Side-chain changes in a minibinder against a MerR family regulatory protein

An arginine stands at one edge of a largely hydrophobic site on the target, a MerR HTH family regulatory protein from Flavobacteriaceae. The site comprises two helices and their connecting loop, and the design is an 81-residue helical minibinder. The structures and all effects on binding described here come from computational prediction and are plausible estimates, not measurements.

Target sequence, possibly a single domain: METKYRISIHDFCKNYQVDEVFVSHFIEAKIIQIKKEGGRNLITEHHFLKLEKMVRLHQDLGINLEGLEAISHLLNRVENMNEELQYLRNRLQLYE

Starting binder sequence: SSAAEIRRDIAELLQILFMALDIKDPEDIEEVIRVLERIKGSFEEAIRETSDPRLAEELRGLLAAIEQAIEGLKEKLRRLQ

Co-folded model of the target and the binder:
């Protein structure tokens, strides 16, 4: 899966007022992927939206990292299914 | 079937959690809590009955998330006038 843009972990945490340690747990658990460029760690666009939802679940509902990890794995499975559907649709060229 | 019911409850859990982020009406918050309590009970029963350690582990992680979401929503409800 490819993205149009990347955001640094630092910029994400600043914008969403979240601790970088919090985000690092998702990276270490391989829930989100980063790309290292010029000594910076960048979050892909695909995982940016997922991370935003995880931050909201944490800040607004109080779900801890263990619970967020479980939710993230579930979201990954759903997203993989959606990617397969989109791939098949593109090959059929029925919708854009 | 019990497996089909669990998959349906898992899908509903995702929908209700994301919906819960945006609700403000106390009556809606109470309804979300009731749905989460039902799903919690369903997962607790499934954990007791299953011999599949992978399913049990997944459900325990989701159960922790549900319990925390219920408590967070109850806190939110207590703060509304």

The arginine, target Arg56, forms a salt bridge with binder Asp22. From the binder's first helix, Ile10, Leu14, Leu17, Phe18 and Leu21 cover target Leu57, Leu61, Ile71, Leu74 and Leu75. From its third helix, Leu62, Ala65, Gln68, Ala69 and Leu73 meet the target's loop and nearby helical residues, while Glu58 pairs with target Arg77. All changes are in the binder. Each mutant is made from, and compared with, the baseline, meaning the best design so far.

The mutant L17F/L62F is computed to be strongly unfavorable. Binder Phe17 lies against target Ile71 as the leucine did, whereas Phe62 keeps target Ala70 but trades Ile71 for Leu74. Two rigid rings may be too bulky around Ile71, although neither can be blamed individually.

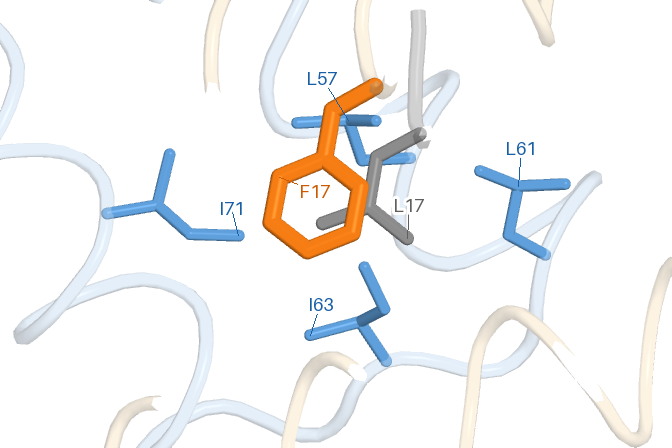
L17F beside target Leu57, Leu61, Ile63 and Ile71, with the old side chain in gray, the new one in orange and target residues in blue. In every panel, a dashed line is a polar contact in that particular model; the text counts only contacts that most of the models share.

P53E/L77A has essentially no predicted effect. Both positions are in the binder's third helix and make no lasting contact with the target before or after, which probably explains the indifference. The baseline is kept.

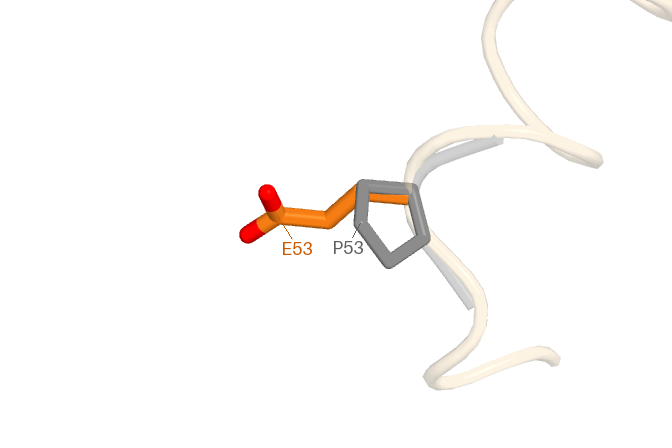
P53E, with the old binder laid onto the new pose and no target residue near enough to draw.

L14F/L21F is heavily disfavored by the calculation. Binder Leu14 normally rests on target Leu74 and Leu75, and Leu21 on target Arg56, Leu57 and Leu61. The mutant cannot be placed reliably on the target, so its contacts are unknown. One or both sites may lack room for an aromatic ring.

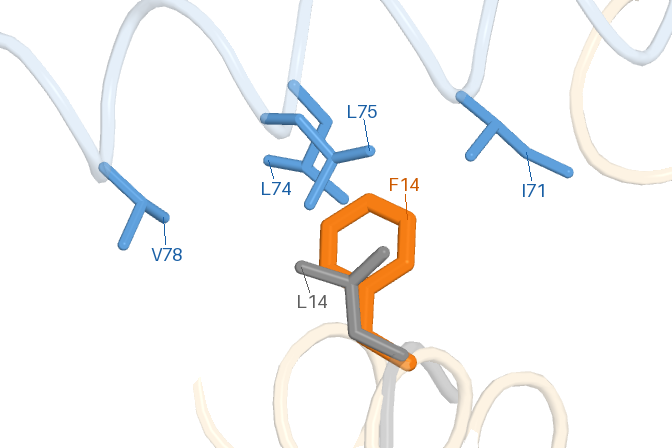
L14F, with the mutant laid onto the earlier design's pose, near target Ile71, Leu74, Leu75 and Val78.

For E44R/G61I the predicted effect is positive. Binder position 44, in the second helix, stays off the interface. Gly61 only grazes target Gly67 and Ala70, whereas Ile61 packs against target Glu66. Binder Leu17 also gains target Ile63, and Phe18 gains target Met54. In exchange, binder Ala65 loses its packing, Gln68 keeps only its hydrogen bond to the backbone of target Asn64, and Glu57 comes near the like-charged target Glu66. Filling the space beside a glycine is the likeliest source of the gain, though it is not tested alone. This mutant becomes the baseline.

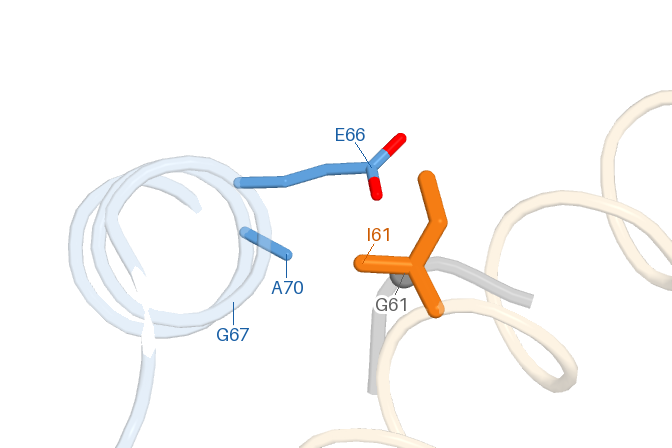
G61I beside target Glu66, Gly67 and Ala70.

I10M/V35S is favored by the calculation. Binder Met10 covers target Leu74 as isoleucine did, and position 35 remains away from the target. Nearby, binder Leu14 gains target Val78, Ile61 gains target Ala70, and Leu62 shifts from target Leu74 toward Ala70. A flexible, unbranched methionine may let the helices settle more closely, but a contribution from Ser35 cannot be excluded. Both changes join the baseline.

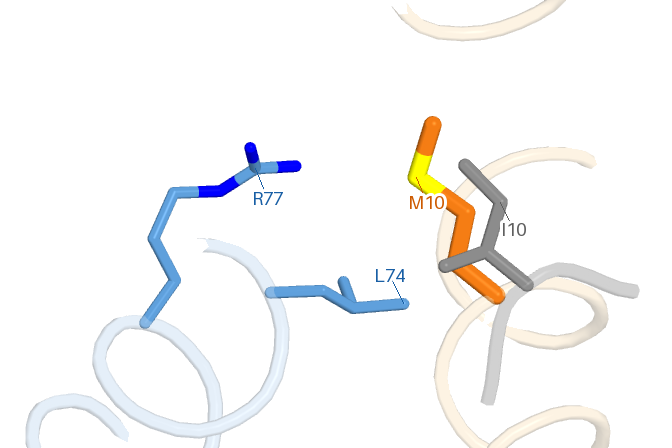
I10M beside target Leu74 and Arg77.

The predicted effect of L17A/L21I is strongly negative. Binder Leu17 spans target Ile63 and Ile71, but alanine reaches neither and only brushes target Leu57 and Leu61. Binder Ile21 retains target Arg56 and Leu57, losing Leu61 and the backbone hydrogen bond that Leu21 makes to Arg56. Binder Leu62 also leaves target Ile71. The short alanine probably opens a cavity in the middle of the interface.

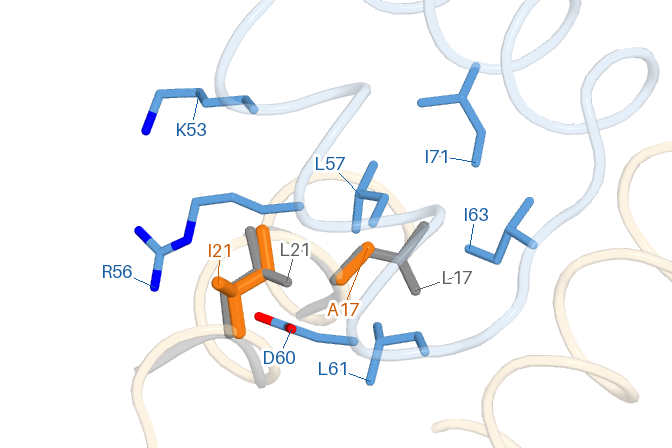
L17A and L21I among target Arg56, Leu57, Leu61, Ile63 and Ile71.

L21K/Q68M is computed to be unfavorable. The binder adopts a different pose, in which neither new residue holds a contact. Lysine brings a positive charge to a position that faced target Arg56 and two leucines, and methionine cannot replicate the hydrogen bond from binder Gln68 to the backbone of target Asn64. Either could displace the binder.

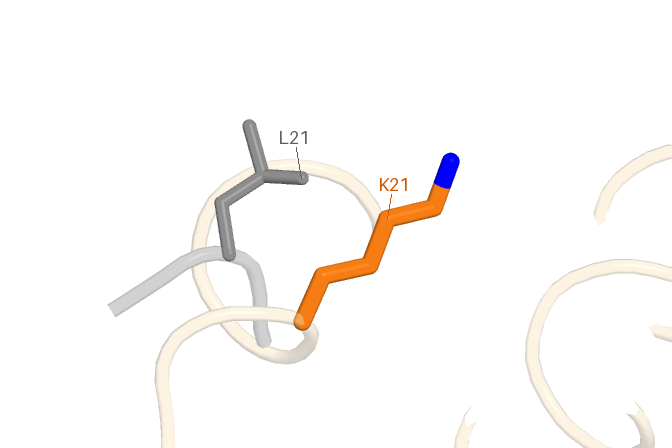
L21K, with the old binder laid onto the new pose and no target residue within drawing distance.

The calculation strongly disfavors A20P/A65Q. In the baseline, binder Ala20 lightly touches target Leu61, and Ala65 sits just off target Ile63, Gly67 and Ile71. No dependable pose emerges for the mutant. Proline is likely to distort the first helix, and glutamine may be too large and polar for the gap over Gly67.

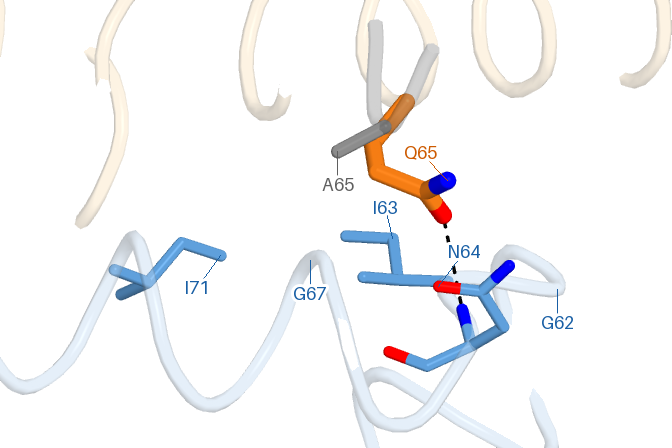
A65Q near target Ile63, Asn64, Gly67 and Ile71.

A69M/G72Y has a large negative predicted effect. Binder Met69 keeps the alanine's contacts with target Leu61 and Ile63. Tyr72, replacing a glycine that hardly reaches the target, lies on target Asp60 and Leu61 and hydrogen-bonds to the Asp60 backbone. Elsewhere binder Arg7 gains target Met81, but Leu17 exchanges target Ile63 for Leu57, Leu21 loses its hydrogen bond, and Leu62 loses target Ile71. Bulk at the loop may disturb the central packing by more than the new contacts repay.

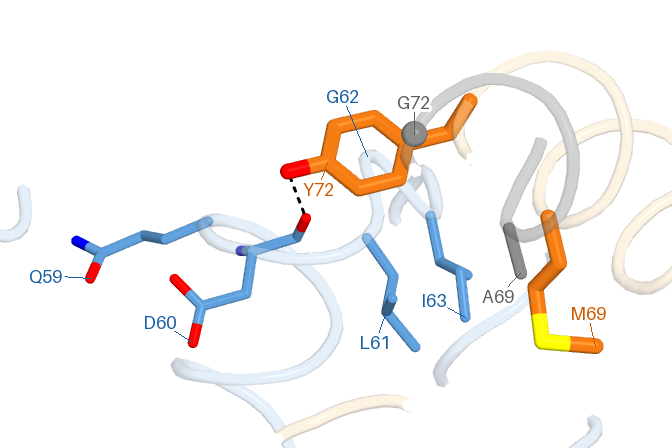
A69M and G72Y beside target Asp60, Leu61, Gly62 and Ile63.

L21A/L62R is computed to be highly unfavorable, and its placement on the target is uncertain. Alanine removes most of the binder side chain that covers target Arg56, Leu57 and Leu61, while arginine puts a charge where binder Leu62 meets the nonpolar target Ala70 and Ile71. Both helices plausibly lose hydrophobic support at once.

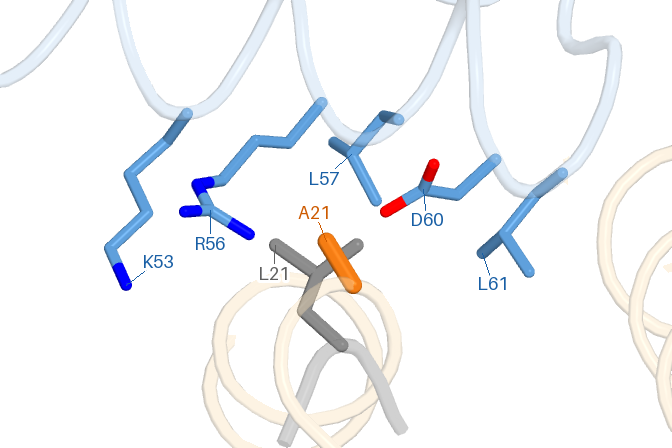
L21A near target Arg56, Leu57, Asp60 and Leu61.

For L21G/Q68N the predicted effect is sharply negative. Binder Gly21 keeps none of the leucine's contacts, although neighboring Ala20 now rests on target Leu61. Binder Asn68 still touches target Ile63 but, being shorter than glutamine, appears unable to reach the backbone of target Asn64. Lost packing, the lost hydrogen bond and glycine's poor helix propensity may all contribute.

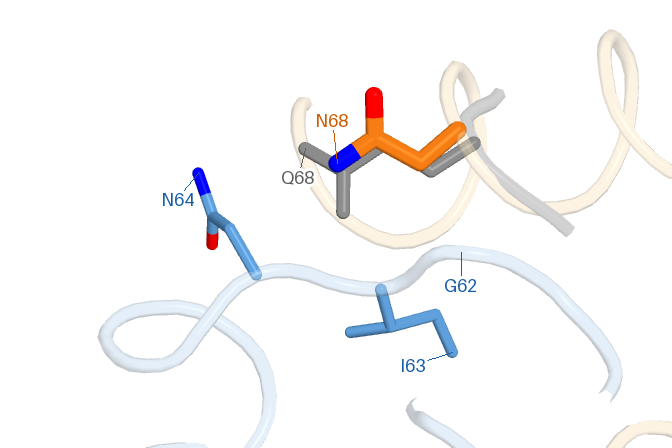
Q68N beside target Gly62, Ile63 and Asn64.

L21F/Q68I is strongly disfavored by the calculation, which finds no trustworthy binding arrangement. Binder Phe21 may crowd target Arg56, Leu57 and Leu61, and Ile68 has no polar group to offer target Asn64. Because both mutants containing Phe21 carry a second interface change, the case against the ring remains circumstantial.

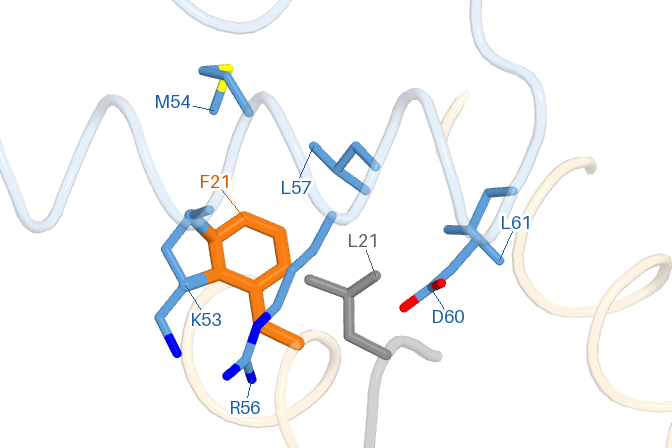
L21F among target Lys53, Arg56, Leu57 and Leu61.

L17F/E58D is computed to be very unfavorable. Binder Phe17 still contacts target Ile63 and Ile71, but Asp58, one methylene shorter than glutamate, loses the salt bridge to target Arg77. Binder Leu62 also parts from target Ile71, and Ala69 from target Ile63. The ring may push the third helix away, and the missing ion pair may add to the cost.

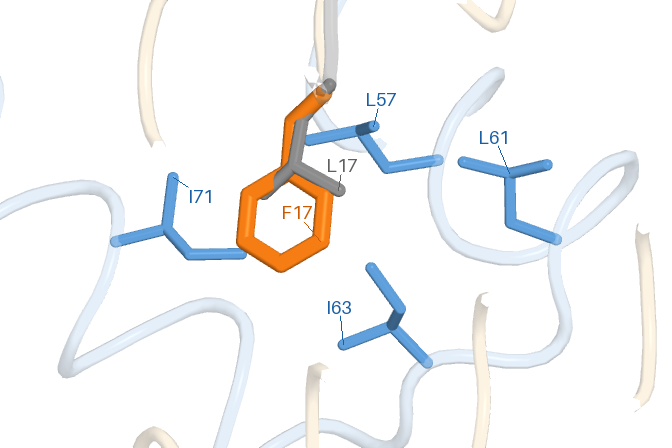
L17F near target Leu57, Leu61, Ile63 and Ile71.

D22E/L63V is computed to be about neutral, and the baseline stands. Binder Glu22 preserves the salt bridge to target Arg56, suggesting that either acid serves, and binder position 63 stays out of contact. Binder Phe18 loses target Leu57 and Leu62 loses target Ile71, so these losses alone need not carry a predicted penalty.

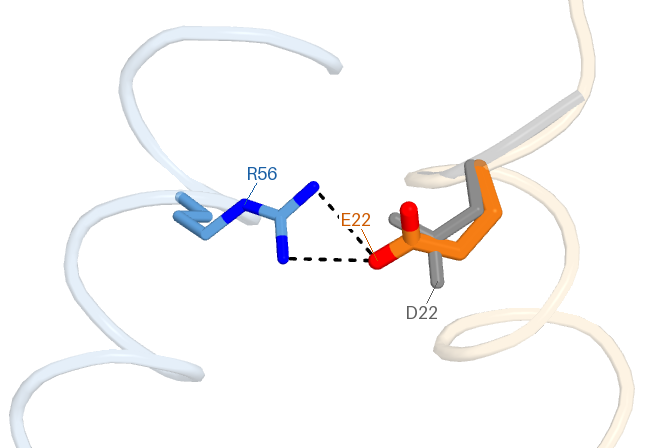
D22E beside target Arg56.

The calculation is indifferent to A11V/K24R, which is not carried forward. Binder Val11 just reaches target Val78, which alanine did not, but probably buries too little surface to matter. Position 24, in a binder loop, keeps its positive charge and remains clear of the target.

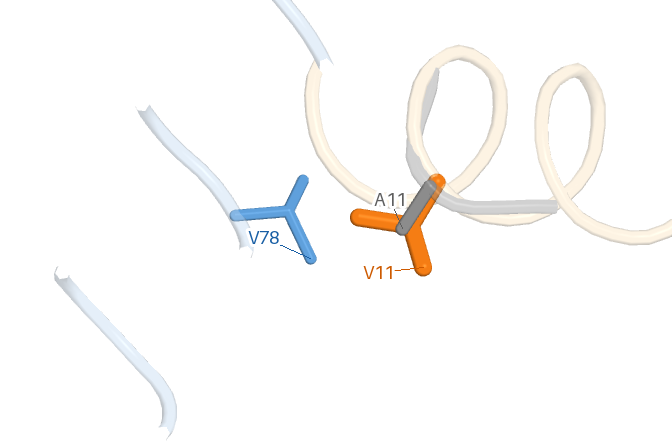
A11V near target Val78.

L21I/D22E leaves predicted binding about unchanged and is not adopted. Binder Ile21 reproduces the leucine's packing and its backbone hydrogen bond to target Arg56, Glu22 keeps the salt bridge, and Ala20 gains target Leu61. Isoleucine is thus tolerated here, which points to L17A as the main liability in L17A/L21I.

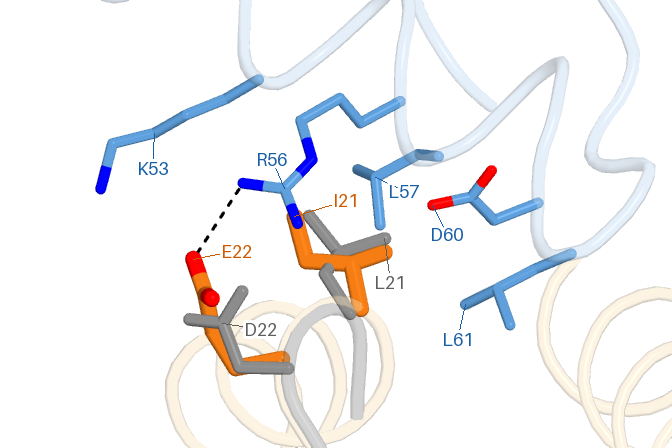
L21I and D22E beside target Lys53, Arg56, Leu57 and Leu61.

For Q15R/G72R the predicted effect is negligible, so the baseline is retained. Binder position 15 stays off the target, while Arg72 lies on target Leu61 and hydrogen-bonds to the backbone of target Gln59. Binder Ala20 gains target Leu61, Ala65 replaces Ala69 against target Ile63, and Leu62 loses target Ile71. Gains and losses appear to cancel, and position 72 evidently has room for a long, flexible side chain.

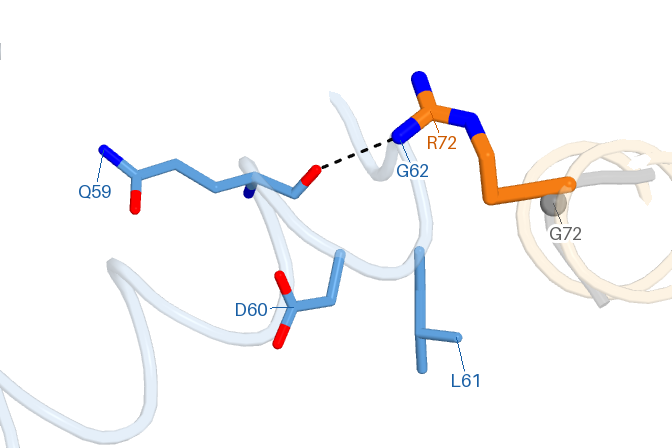
G72R near target Gln59, Asp60, Leu61 and Gly62.

The calculation weighs heavily against L17I/A69M. Binder Ile17 keeps target Ile71 but exchanges Ile63 for Leu57, and Met69 holds target Ile63 without Leu61. Binder Leu13 gains target Leu74, while Phe18, Leu21 and Leu62 lose target Leu57, Leu61 and Ile71, respectively. The altered branching at 17 or the added length at 69 may loosen the fit. Both mutants with Met69 fare poorly, but neither isolates it.

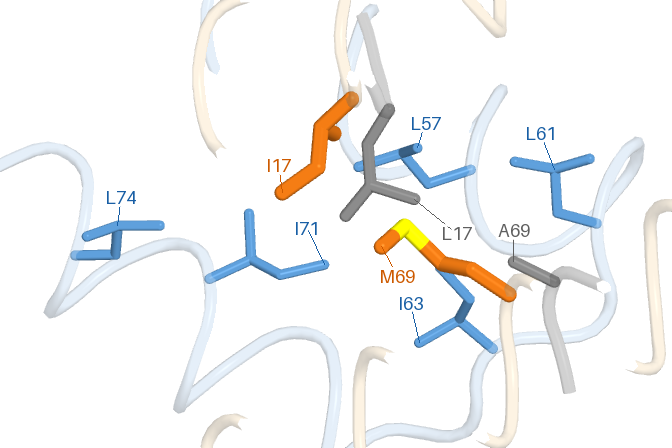
L17I and A69M among target Leu57, Leu61, Ile63 and Ile71.

L21M/L73A is neither favored nor disfavored by the calculation, and the baseline remains. Binder Met21 covers target Arg56 and Leu57 but gives up Leu61 and the backbone hydrogen bond, and Ala73 retains only a glancing contact with target Leu61. The contacts do not explain why these losses cost so little.

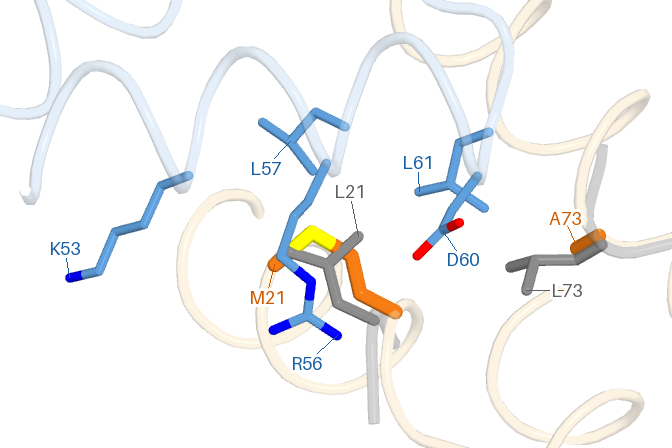
L21M and L73A near target Arg56, Leu57, Asp60 and Leu61.

The best design overall carries I10M, V35S, E44R and G61I. It is computed to be far more favorable than the starting binder, and its interface is predicted with confidence.

Final binder sequence: SSAAEIRRDMAELLQILFMALDIKDPEDIEEVIRSLERIKGSFREAIRETSDPRLAEELRILLAAIEQAIEGLKEKLRRLQ

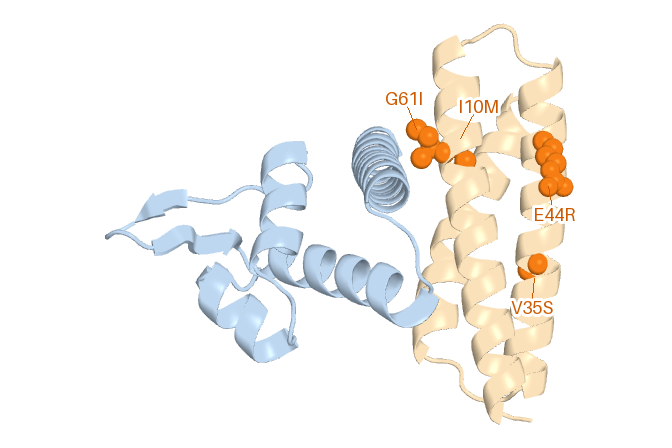
The whole final complex, with the target in pale blue, the binder in pale orange and side chains that differ from the start as orange spheres.

For this target, the predictions favor a closely fitted, mostly aliphatic surface. On the binder's first helix, that means leucine at 17 against target Ile63 and Ile71, and leucine, isoleucine or methionine at 21 against target Arg56 and Leu57. Leu14 and Phe18, which is never varied, extend this surface over target Leu75, and Met10 covers target Leu74. On the binder's third helix, the favored set is Ile61 against target Glu66 and Ala70, Leu62 against target Ala70 and Ile71, and small residues at 65 and 69. The polar contacts to keep are aspartate or glutamate at binder position 22 for target Arg56, binder Glu58 for target Arg77, and binder Gln68 for the backbone of target Asn64.

The predictions argue against aromatic rings at binder positions 14, 17, 21 and 62, any of the tested replacements for Leu17, very small or charged residues at 21, a charge at 62, proline within the first helix, and added bulk at 65 or 69. Since every mutant pairs two changes, these preferences are inferences, best supported where a position behaves consistently across several pairings.